# Designing a minibinder against ribonuclease P protein

The target is the ribonuclease P protein component from Actinomycetes, possibly one domain of it.

Target sequence: MLARRHRLTAGEDFRAVLRGRGDGRRRQRAGTDLLVVHVCLPRPDATAVASLGACPRVGFVVSKAVGNSVVRHRTVRRLRHLVADRLGGLPPAADVVVRALPPAARATSAELGAALDQALARAVTRRS

Starting binder, 64 residues: DDRPYADVELFDSEGNQQIWRFWLEDGELRLVLIGQSGPDAYKNIEPPSEFTKEIAREVLEEEQ

Backbone model:
């Protein structure tokens, strides 16, 4: 009930995102045939900006194209375990979203882990 | 309802999970919380970041 009139977030939040892109925060993406990794890195000289515009949490994106509900949940659980083992290699304050592509549903854990290693290494390379 | 959608599962460092469903409706990104779990799942729910929303839109646009 309390959210009726306070659901306005798009205007101000949208502008903050646009300025974040212009403020030197780096968004990187890298993929394989199994998955795409998106990383949001804080500016190296802007700790306060990182606090204000930091992207939260680790996320996983699956669409209907990946499979039914059972397949999608299983795919995310497998990827979650593999990402958890690799979080220590990420820069501090980095935010990560992994998109599972349809072939990920049929890949082995070894194949998914290798794809994550490759994509994460590319996505967290030096900023421009 | 057969419209395309993308689900995003978000996890924090404490093991809390949220599942958000995203779809496009007349070019606008829509979202709804469809699940949550974890040790503090019943606490304040923050919506997905603009970073996450942009990724969900990209996925939906690519798969139309």
């Amino acid at each position: 009930m309390l959210a009726r009139r306070h659901r306005l977030t798009a205007g101000e939040d949208f502008r903050a995102v646009l300025r974040g892109r212009g403020d030197g925060r780096r968004r990187q993406r890298a993929g394989t045939d199994l998955l795409v990794v998106h990383v949001c890195l804080p500016r190296p000289d802007a700790t306060a900006v990182a606090s204000l515009g930091a992207c939260p949490r680790v996320g996983f994106v699956v669409s209907k194209a990946v499979g039914n509900s059972v397949v999608r949940h299983r795919t995310v659980r497998r990827l979650r375990h593999l990402v958890a083992d690799r979080l220590g290699g990420l820069p501090p304050a980095a935010d990560v979203v992994v998109r599972a592509l349809p072939p990920a549903a049929r890949a082995t854990s070894a194949e998914l882990g290798a794809a994550l290693d490759q994509a994460l290494a590319r996505a967290v390379t030096r900023r421009s | 309802d057969d419209r395309p959608y993308a689900d995003v599962e978000l996890f924090d460092s404490e093991g809390n999970q949220q599942i958000w469903r995203f779809w496009l409706e007349d070019g606008e990104l829509r979202l709804v919380l469809i699940g949550q779990s974890g040790p503090d799942a019943y606490k304040n729910i923050e919506p997905p970041s603009e970073f996450t929303k942009e990724i969900a839109r990209e996925v939906l646009e690519e798969e139309q």

All structures and outcomes below are predictions from a structural model and have not been verified by measurement.

## Step 1: p.Phe11Arg

From what the model says, p.Phe11Arg likely has little effect on binding. Binder Phe11, on the first strand, makes a backbone hydrogen bond with target Val58 and packs against Phe60 and Arg80. Arginine keeps the bond and the Arg80 packing, but loses Phe60 and brings like charges together. A new salt bridge from binder Glu9 to Arg80 may compensate. The starting design remains the incumbent, the best design so far, on which each mutation is made.

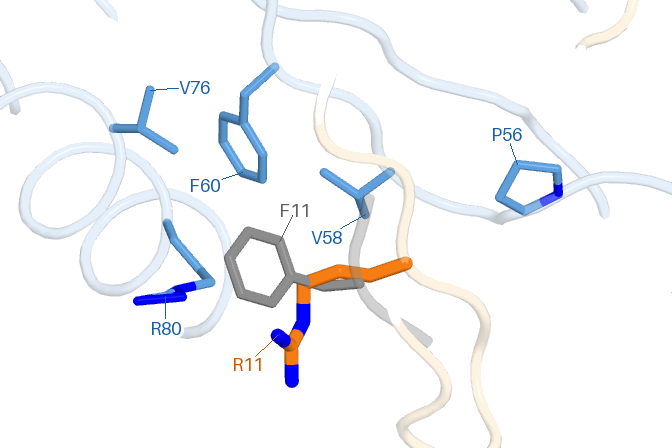
Binder p.Phe11Arg near target Val58, Phe60 and Arg80, with the old side chain gray, the new one orange and target residues blue. The close-ups each come from a single predicted structure, whose polar contacts are dashed; a bond that most other predictions lack is treated as absent in the text.

## Step 2: p.Phe51Tyr

According to the prediction, the p.Phe51Tyr variant binds about as well as the incumbent. Phe51, on the binder's helix, lies against target Arg27, His38, Val39, Cys40, Asp95 and Val97. Tyrosine keeps all but Val97 and hydrogen-bonds to the Val39 backbone, while the backbones of binder Glu46 and Pro47 gain hydrogen bonds to target Arg57. Extra polar contacts need not bring a net gain, and Phe51 stays.

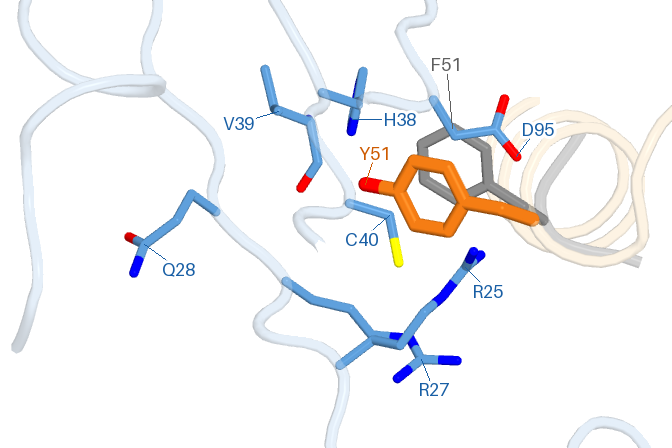
Binder p.Phe51Tyr with target Arg27, His38, Val39, Cys40 and Asp95.

## Step 3: p.Ile55Ser

The mutation p.Ile55Ser is predicted to be strongly unfavorable for binding. Binder Ile55, a helical turn beyond Phe51, packs on His38 and Val97 in the target's sheet. Serine reaches only Val97, and the binder shifts position. A small polar side chain probably leaves this hydrophobic contact underfilled, so we keep isoleucine.

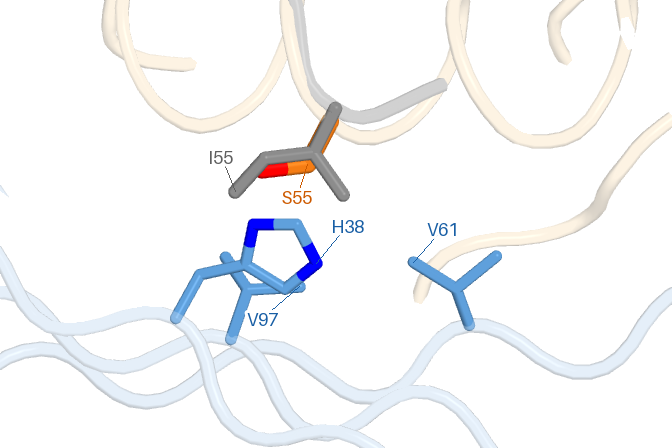
Binder p.Ile55Ser with target His38, Val61 and Val97.

## Step 4: p.Asp7Phe

The binder is changed by p.Asp7Phe, and the expected consequence is impaired binding. Either residue on this strand keeps the backbone hydrogen bond with target Val62. The other changes look helpful: binder Glu9 pairs with target Arg80, binder Phe11 adds packing on Val58 and Val83, and binder Arg21 no longer lies close to the like-charged Arg72. The contacts therefore do not explain the loss, though removing an acid near target Arg72 may matter. Asp7 stays.

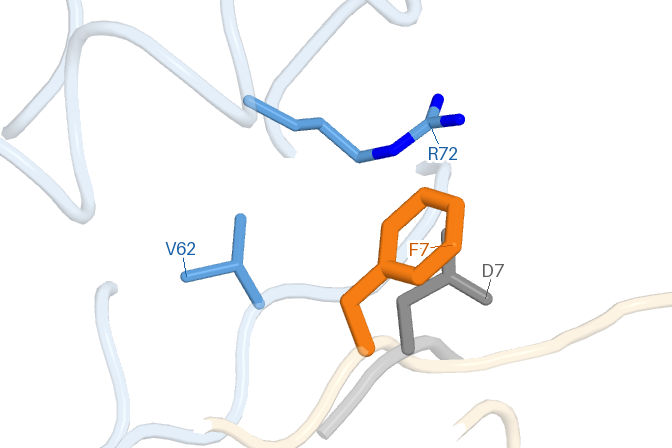
Binder p.Asp7Phe with target Val62 and Arg72.

## Step 5: p.Leu10Asn

Computed for p.Leu10Asn: essentially unaltered binding. Both leucine and asparagine on the binder's first strand only graze target Val58 and Gly59. The binder moves and its Phe11 loses the backbone bond with Val58, while its Trp23 meets target Asp13 and its Glu28 forms a salt bridge with target Arg15. These changes may cancel, and the incumbent stands.

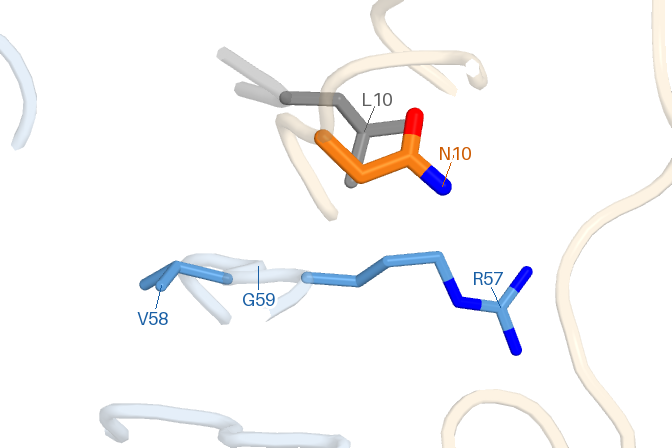
Binder p.Leu10Asn with target Arg57, Val58 and Gly59.

## Step 6: p.Phe51Thr

From what the model says, p.Phe51Thr likely diminishes binding greatly. Of the broad target patch that binder Phe51 covers, threonine touches only Cys40, and the binding pose changes. Compare step 2, where tyrosine is tolerated: together the results suggest that this site needs a large, flat side chain. Phe51 is retained.

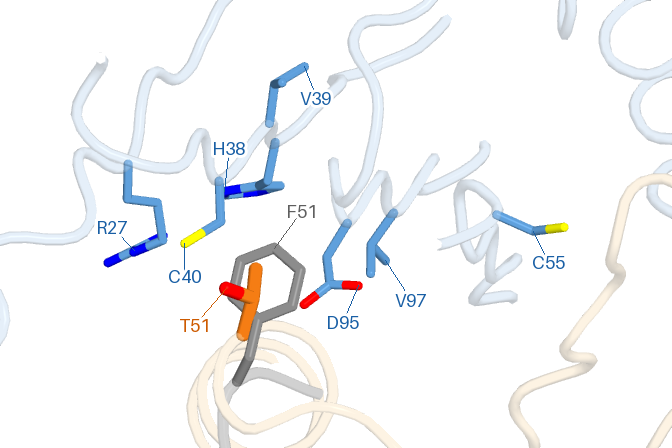
Binder p.Phe51Thr with target Arg27, His38, Val39, Cys40, Asp95 and Val97.

## Step 7: p.Tyr5Phe

According to the prediction, the p.Tyr5Phe variant binds better than the incumbent. Binder Tyr5, in the loop before the first strand, makes a backbone hydrogen bond with target Lys64, packs on Lys64 and Arg72, and hydrogen-bonds to Arg72. Phenylalanine gives up only that last bond. The contacts alone do not explain the gain, but the hydroxyl may cost more to remove from water than its bond repays. This variant becomes the incumbent.

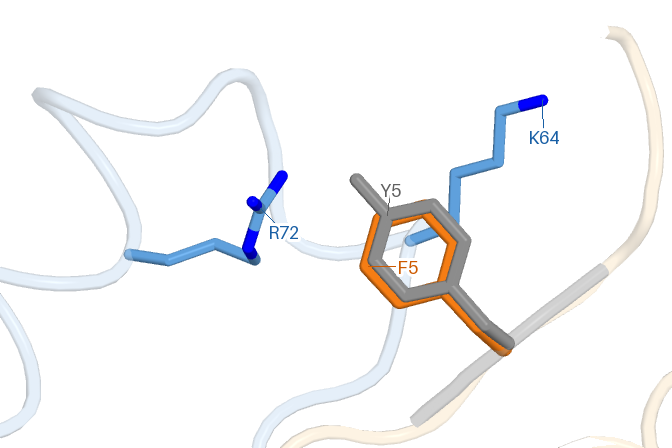
Binder p.Tyr5Phe with target Lys64 and Arg72, the old binder overlaid on the new pose.

## Step 8: p.Glu9Pro

The mutation p.Glu9Pro is predicted to be roughly neutral for binding. Binder Glu9, on the first strand, makes a backbone hydrogen bond with target Phe60 and packs on Val76. Proline, which can still accept a bond through its carbonyl, keeps both and adds packing on Phe60. Binder Glu54 and Val59 gain packing on target Arg27 and Val61, respectively, but binder Phe11 loses its bond with Val58. The trade appears even, and Glu9 stays.

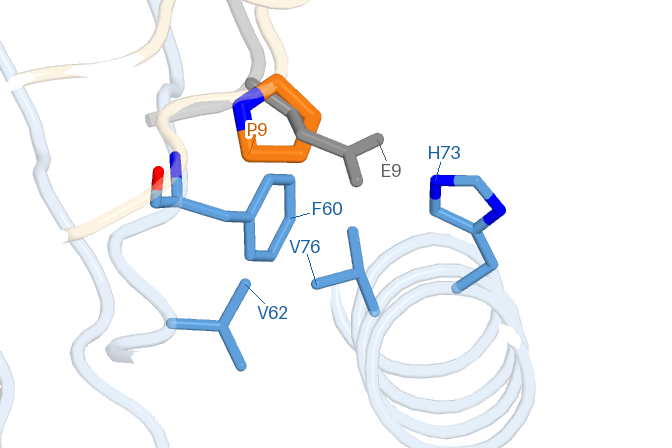
Binder p.Glu9Pro with target Phe60, Val62, His73 and Val76.

## Step 9: p.Lys43Arg

The binder is changed by p.Lys43Arg, with no net effect expected on binding. This loop position makes no persistent target contact with either side chain, and the positive charge is conserved. The mutation is not carried forward.

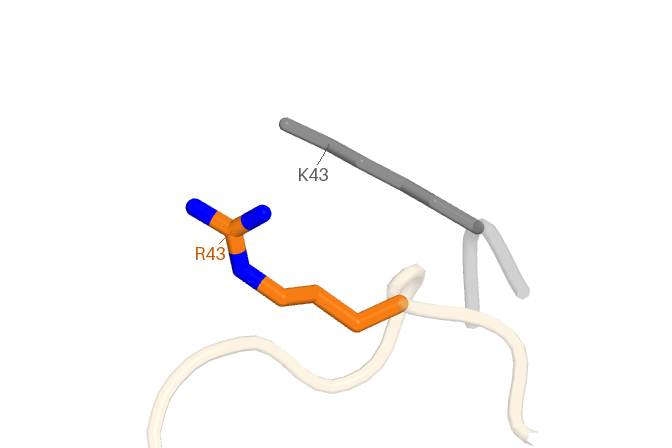
Binder p.Lys43Arg, the old binder overlaid on the new pose, with no target residue near enough to draw.

## Step 10: p.Phe5Met

Computed for p.Phe5Met: weaker binding. Methionine keeps the backbone bond and packing with target Lys64 but loses Arg72, and the binder shifts. New contacts from binder Glu9 to target Arg80 and binder Val59 to target Val61 do not rescue it. Tyrosine and phenylalanine both pack on Arg72, suggesting that a ring suits the flat, charged end of arginine better than a flexible chain does. We keep Phe5.

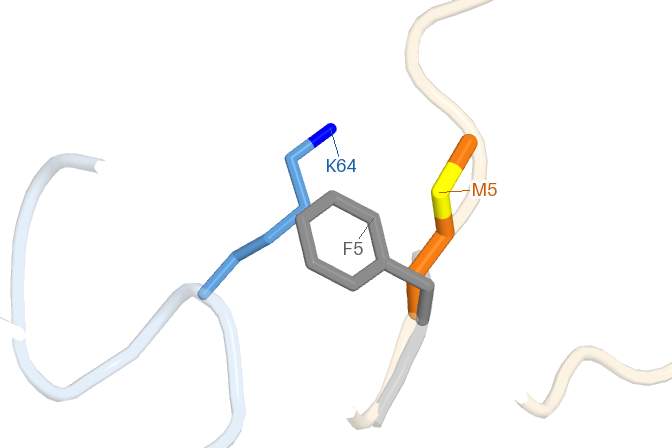
Binder p.Phe5Met with target Lys64, the old binder overlaid on the new pose.

## Step 11: p.Asn44Asp

From what the model says, p.Asn44Asp likely leaves binding much as it is. The pose shifts, but neither residue in this binder loop holds a lasting target contact. The added negative charge finds no steady partner, and Asn44 stays.

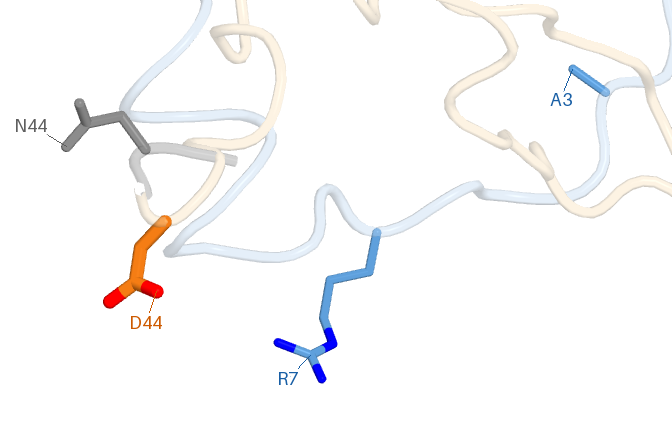
Binder p.Asn44Asp with target Ala3 and Arg7.

## Step 12: p.Glu14Asp

According to the prediction, the p.Glu14Asp variant binds much like the incumbent. The mutation shortens an acidic side chain in the loop after the binder's first strand. Neither version engages the target consistently, so there is probably little to lose or gain. Glu14 remains.

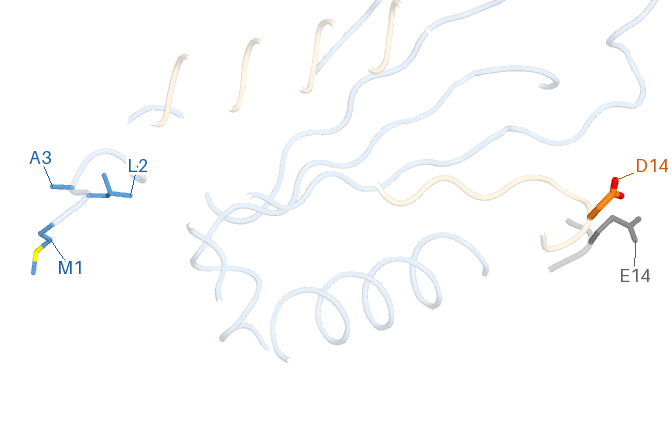
Binder p.Glu14Asp with target Met1, Leu2 and Ala3.

## Step 13: p.Glu9Asp

The mutation p.Glu9Asp is predicted to be about neutral for binding. The shorter acid preserves the backbone bond with target Phe60 and the packing on Val76. As with proline in step 8, the full glutamate side chain seems dispensable. The incumbent is unchanged.

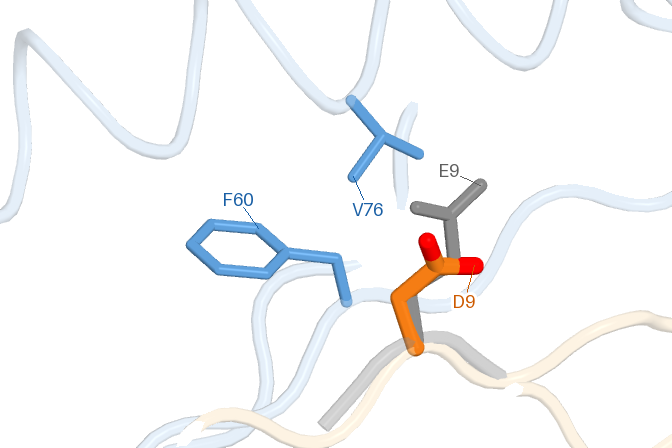
Binder p.Glu9Asp with target Phe60 and Val76, the old binder overlaid on the new pose.

## Step 14: p.Asp40Glu

The binder is changed by p.Asp40Glu, and no appreciable change in binding is predicted. Although the binder settles differently, the longer acid in this loop finds no stable target contact, just like the shorter one. Asp40 is kept.

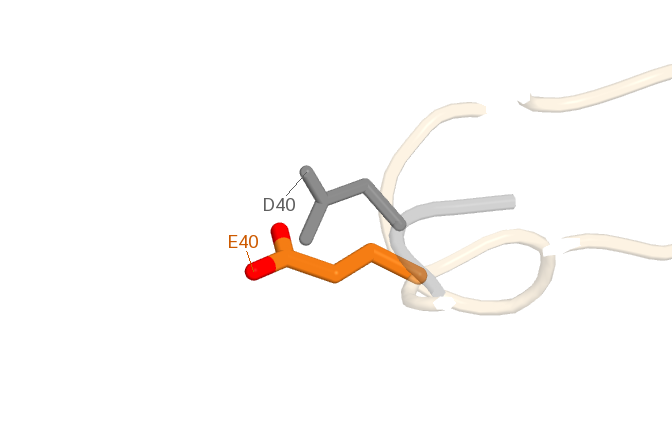
Binder p.Asp40Glu, the old binder overlaid on the new pose, with no target residue within drawing range.

## Step 15: p.Val59Trp

Computed for p.Val59Trp: much weaker binding. Val59, on the binder's helix, packs against target Arg99. Tryptophan keeps that contact and reaches Ser63, but the pose shifts, binder Ala6 loses its packing on Ser63, and binder Glu63 loses its salt bridge with Arg99. The bulky ring probably crowds its neighbors away from their partners, so valine stays.

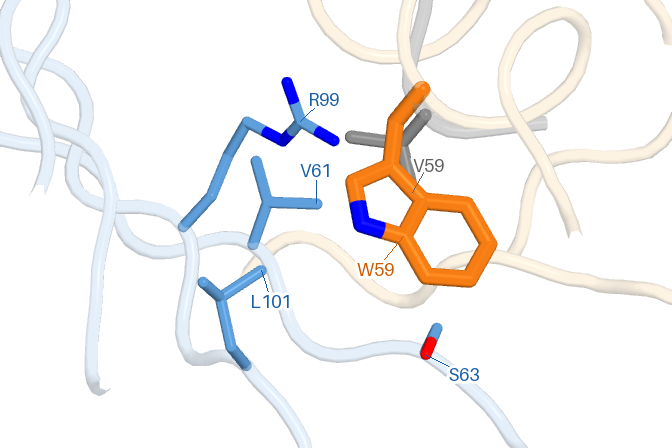
Binder p.Val59Trp with target Val61, Ser63, Arg99 and Leu101.

## Step 16: p.Glu50Gln

From what the model says, p.Glu50Gln likely makes little difference to binding. Glu50, on the binder's helix, packs on target Val17 in the starting design but has no steady contact in the incumbent. Glutamine has none either, so the charge seems unimportant here. The mutation is dropped.

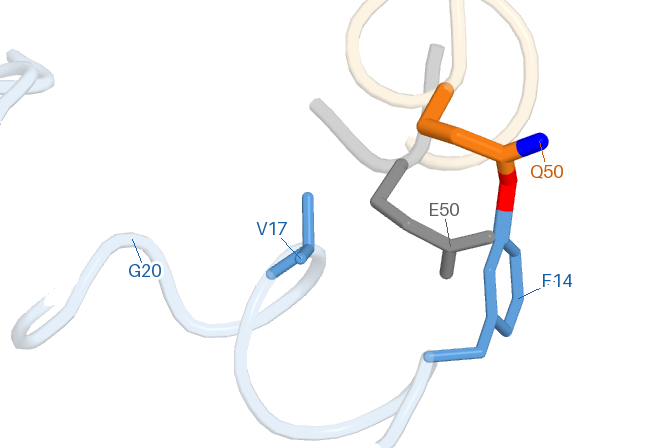
Binder p.Glu50Gln with target Phe14, Val17 and Gly20.

## Step 17: p.Glu63Val

According to the prediction, the p.Glu63Val variant binds worse than the incumbent. Binder Glu63, at the end of the helix, hydrogen-bonds to target Ser63 and forms a salt bridge with Arg99. Valine can do neither and merely brushes Ser63. Added packing between binder Val59 and target Val61 apparently cannot replace these polar interactions, and Glu63 stays.

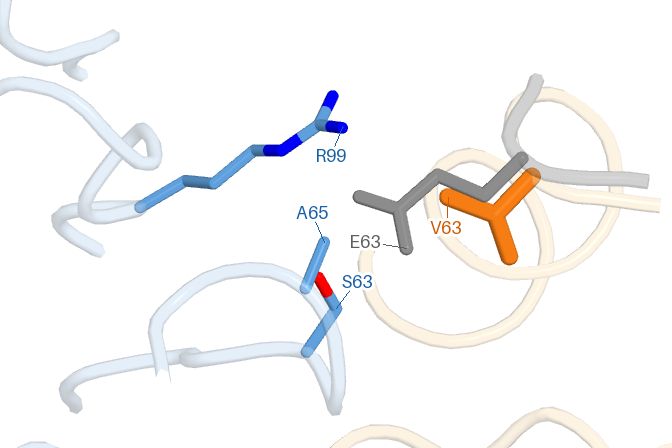
Binder p.Glu63Val with target Ser63, Ala65 and Arg99.

## Step 18: p.Glu9Tyr

The mutation p.Glu9Tyr is predicted to be favorable for binding. Tyrosine keeps the backbone bond with target Phe60 and the packing on Val76, and extends to Val62 and His73. Glutamate, aspartate and proline all fall short of those residues, so the likely benefit is a ring large enough to span the target's strand and adjacent helix. This variant becomes the incumbent.

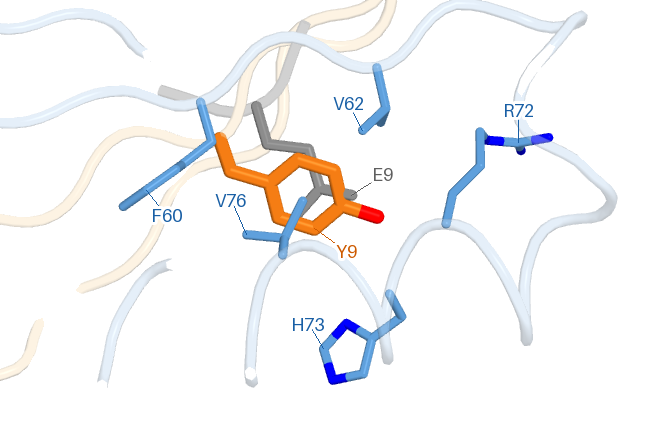
Binder p.Glu9Tyr with target Phe60, Val62, Arg72, His73 and Val76.

## The resulting design

The best design overall is p.Tyr5Phe + p.Glu9Tyr. It is predicted to bind far better than the starting design, and its interface is modelled with confidence.

Final sequence: DDRPFADVYLFDSEGNQQIWRFWLEDGELRLVLIGQSGPDAYKNIEPPSEFTKEIAREVLEEEQ

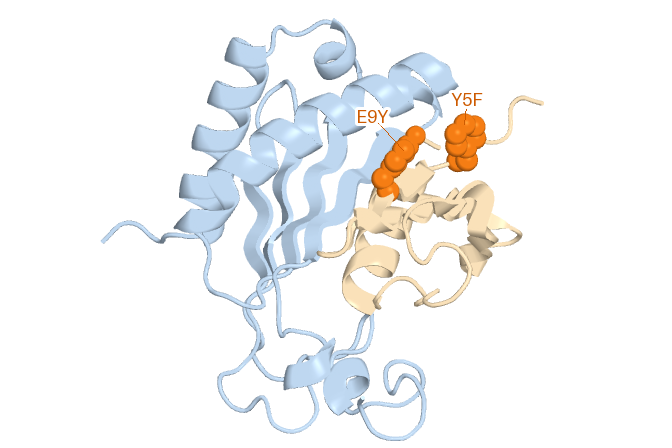
The final complex, with the target pale blue, the binder pale orange and the side chains from p.Tyr5Phe + p.Glu9Tyr as orange spheres.

## What this target wants from a binder

The predictions favor a binder that pairs a strand with the edge of the target's sheet and lays a helix across its face. Along and just before that strand, binder positions 5, 7, 9 and 11 make backbone hydrogen bonds with target Lys64, Val62, Phe60 and Val58, respectively. Phenylalanine is preferred at 5, against Lys64 and Arg72, and tyrosine at 9, against Val62, His73 and Val76. Aspartate suits position 7, forming a salt bridge with Arg72 in the final model. Position 11 is more forgiving, accepting arginine as well as phenylalanine.

On the binder's helix, the predictions favor an aromatic ring at 51, isoleucine at 55 against target His38 and Val97, and a compact valine at 59. Acids complement the target's arginines: binder Glu58 pairs with Arg29, Glu62 with Arg29 and Arg99, and Glu63 with Arg99. Of these, only Glu63 is tested by mutation.

The changes to avoid, according to the model, are small polar residues at binder positions 51 and 55, tryptophan at 59, methionine at 5, and hydrophobic replacements for the acids at 7 and 63. Conservative changes at 14, 40, 43, 44 and 50, which lack steady target contacts, offer little predicted benefit.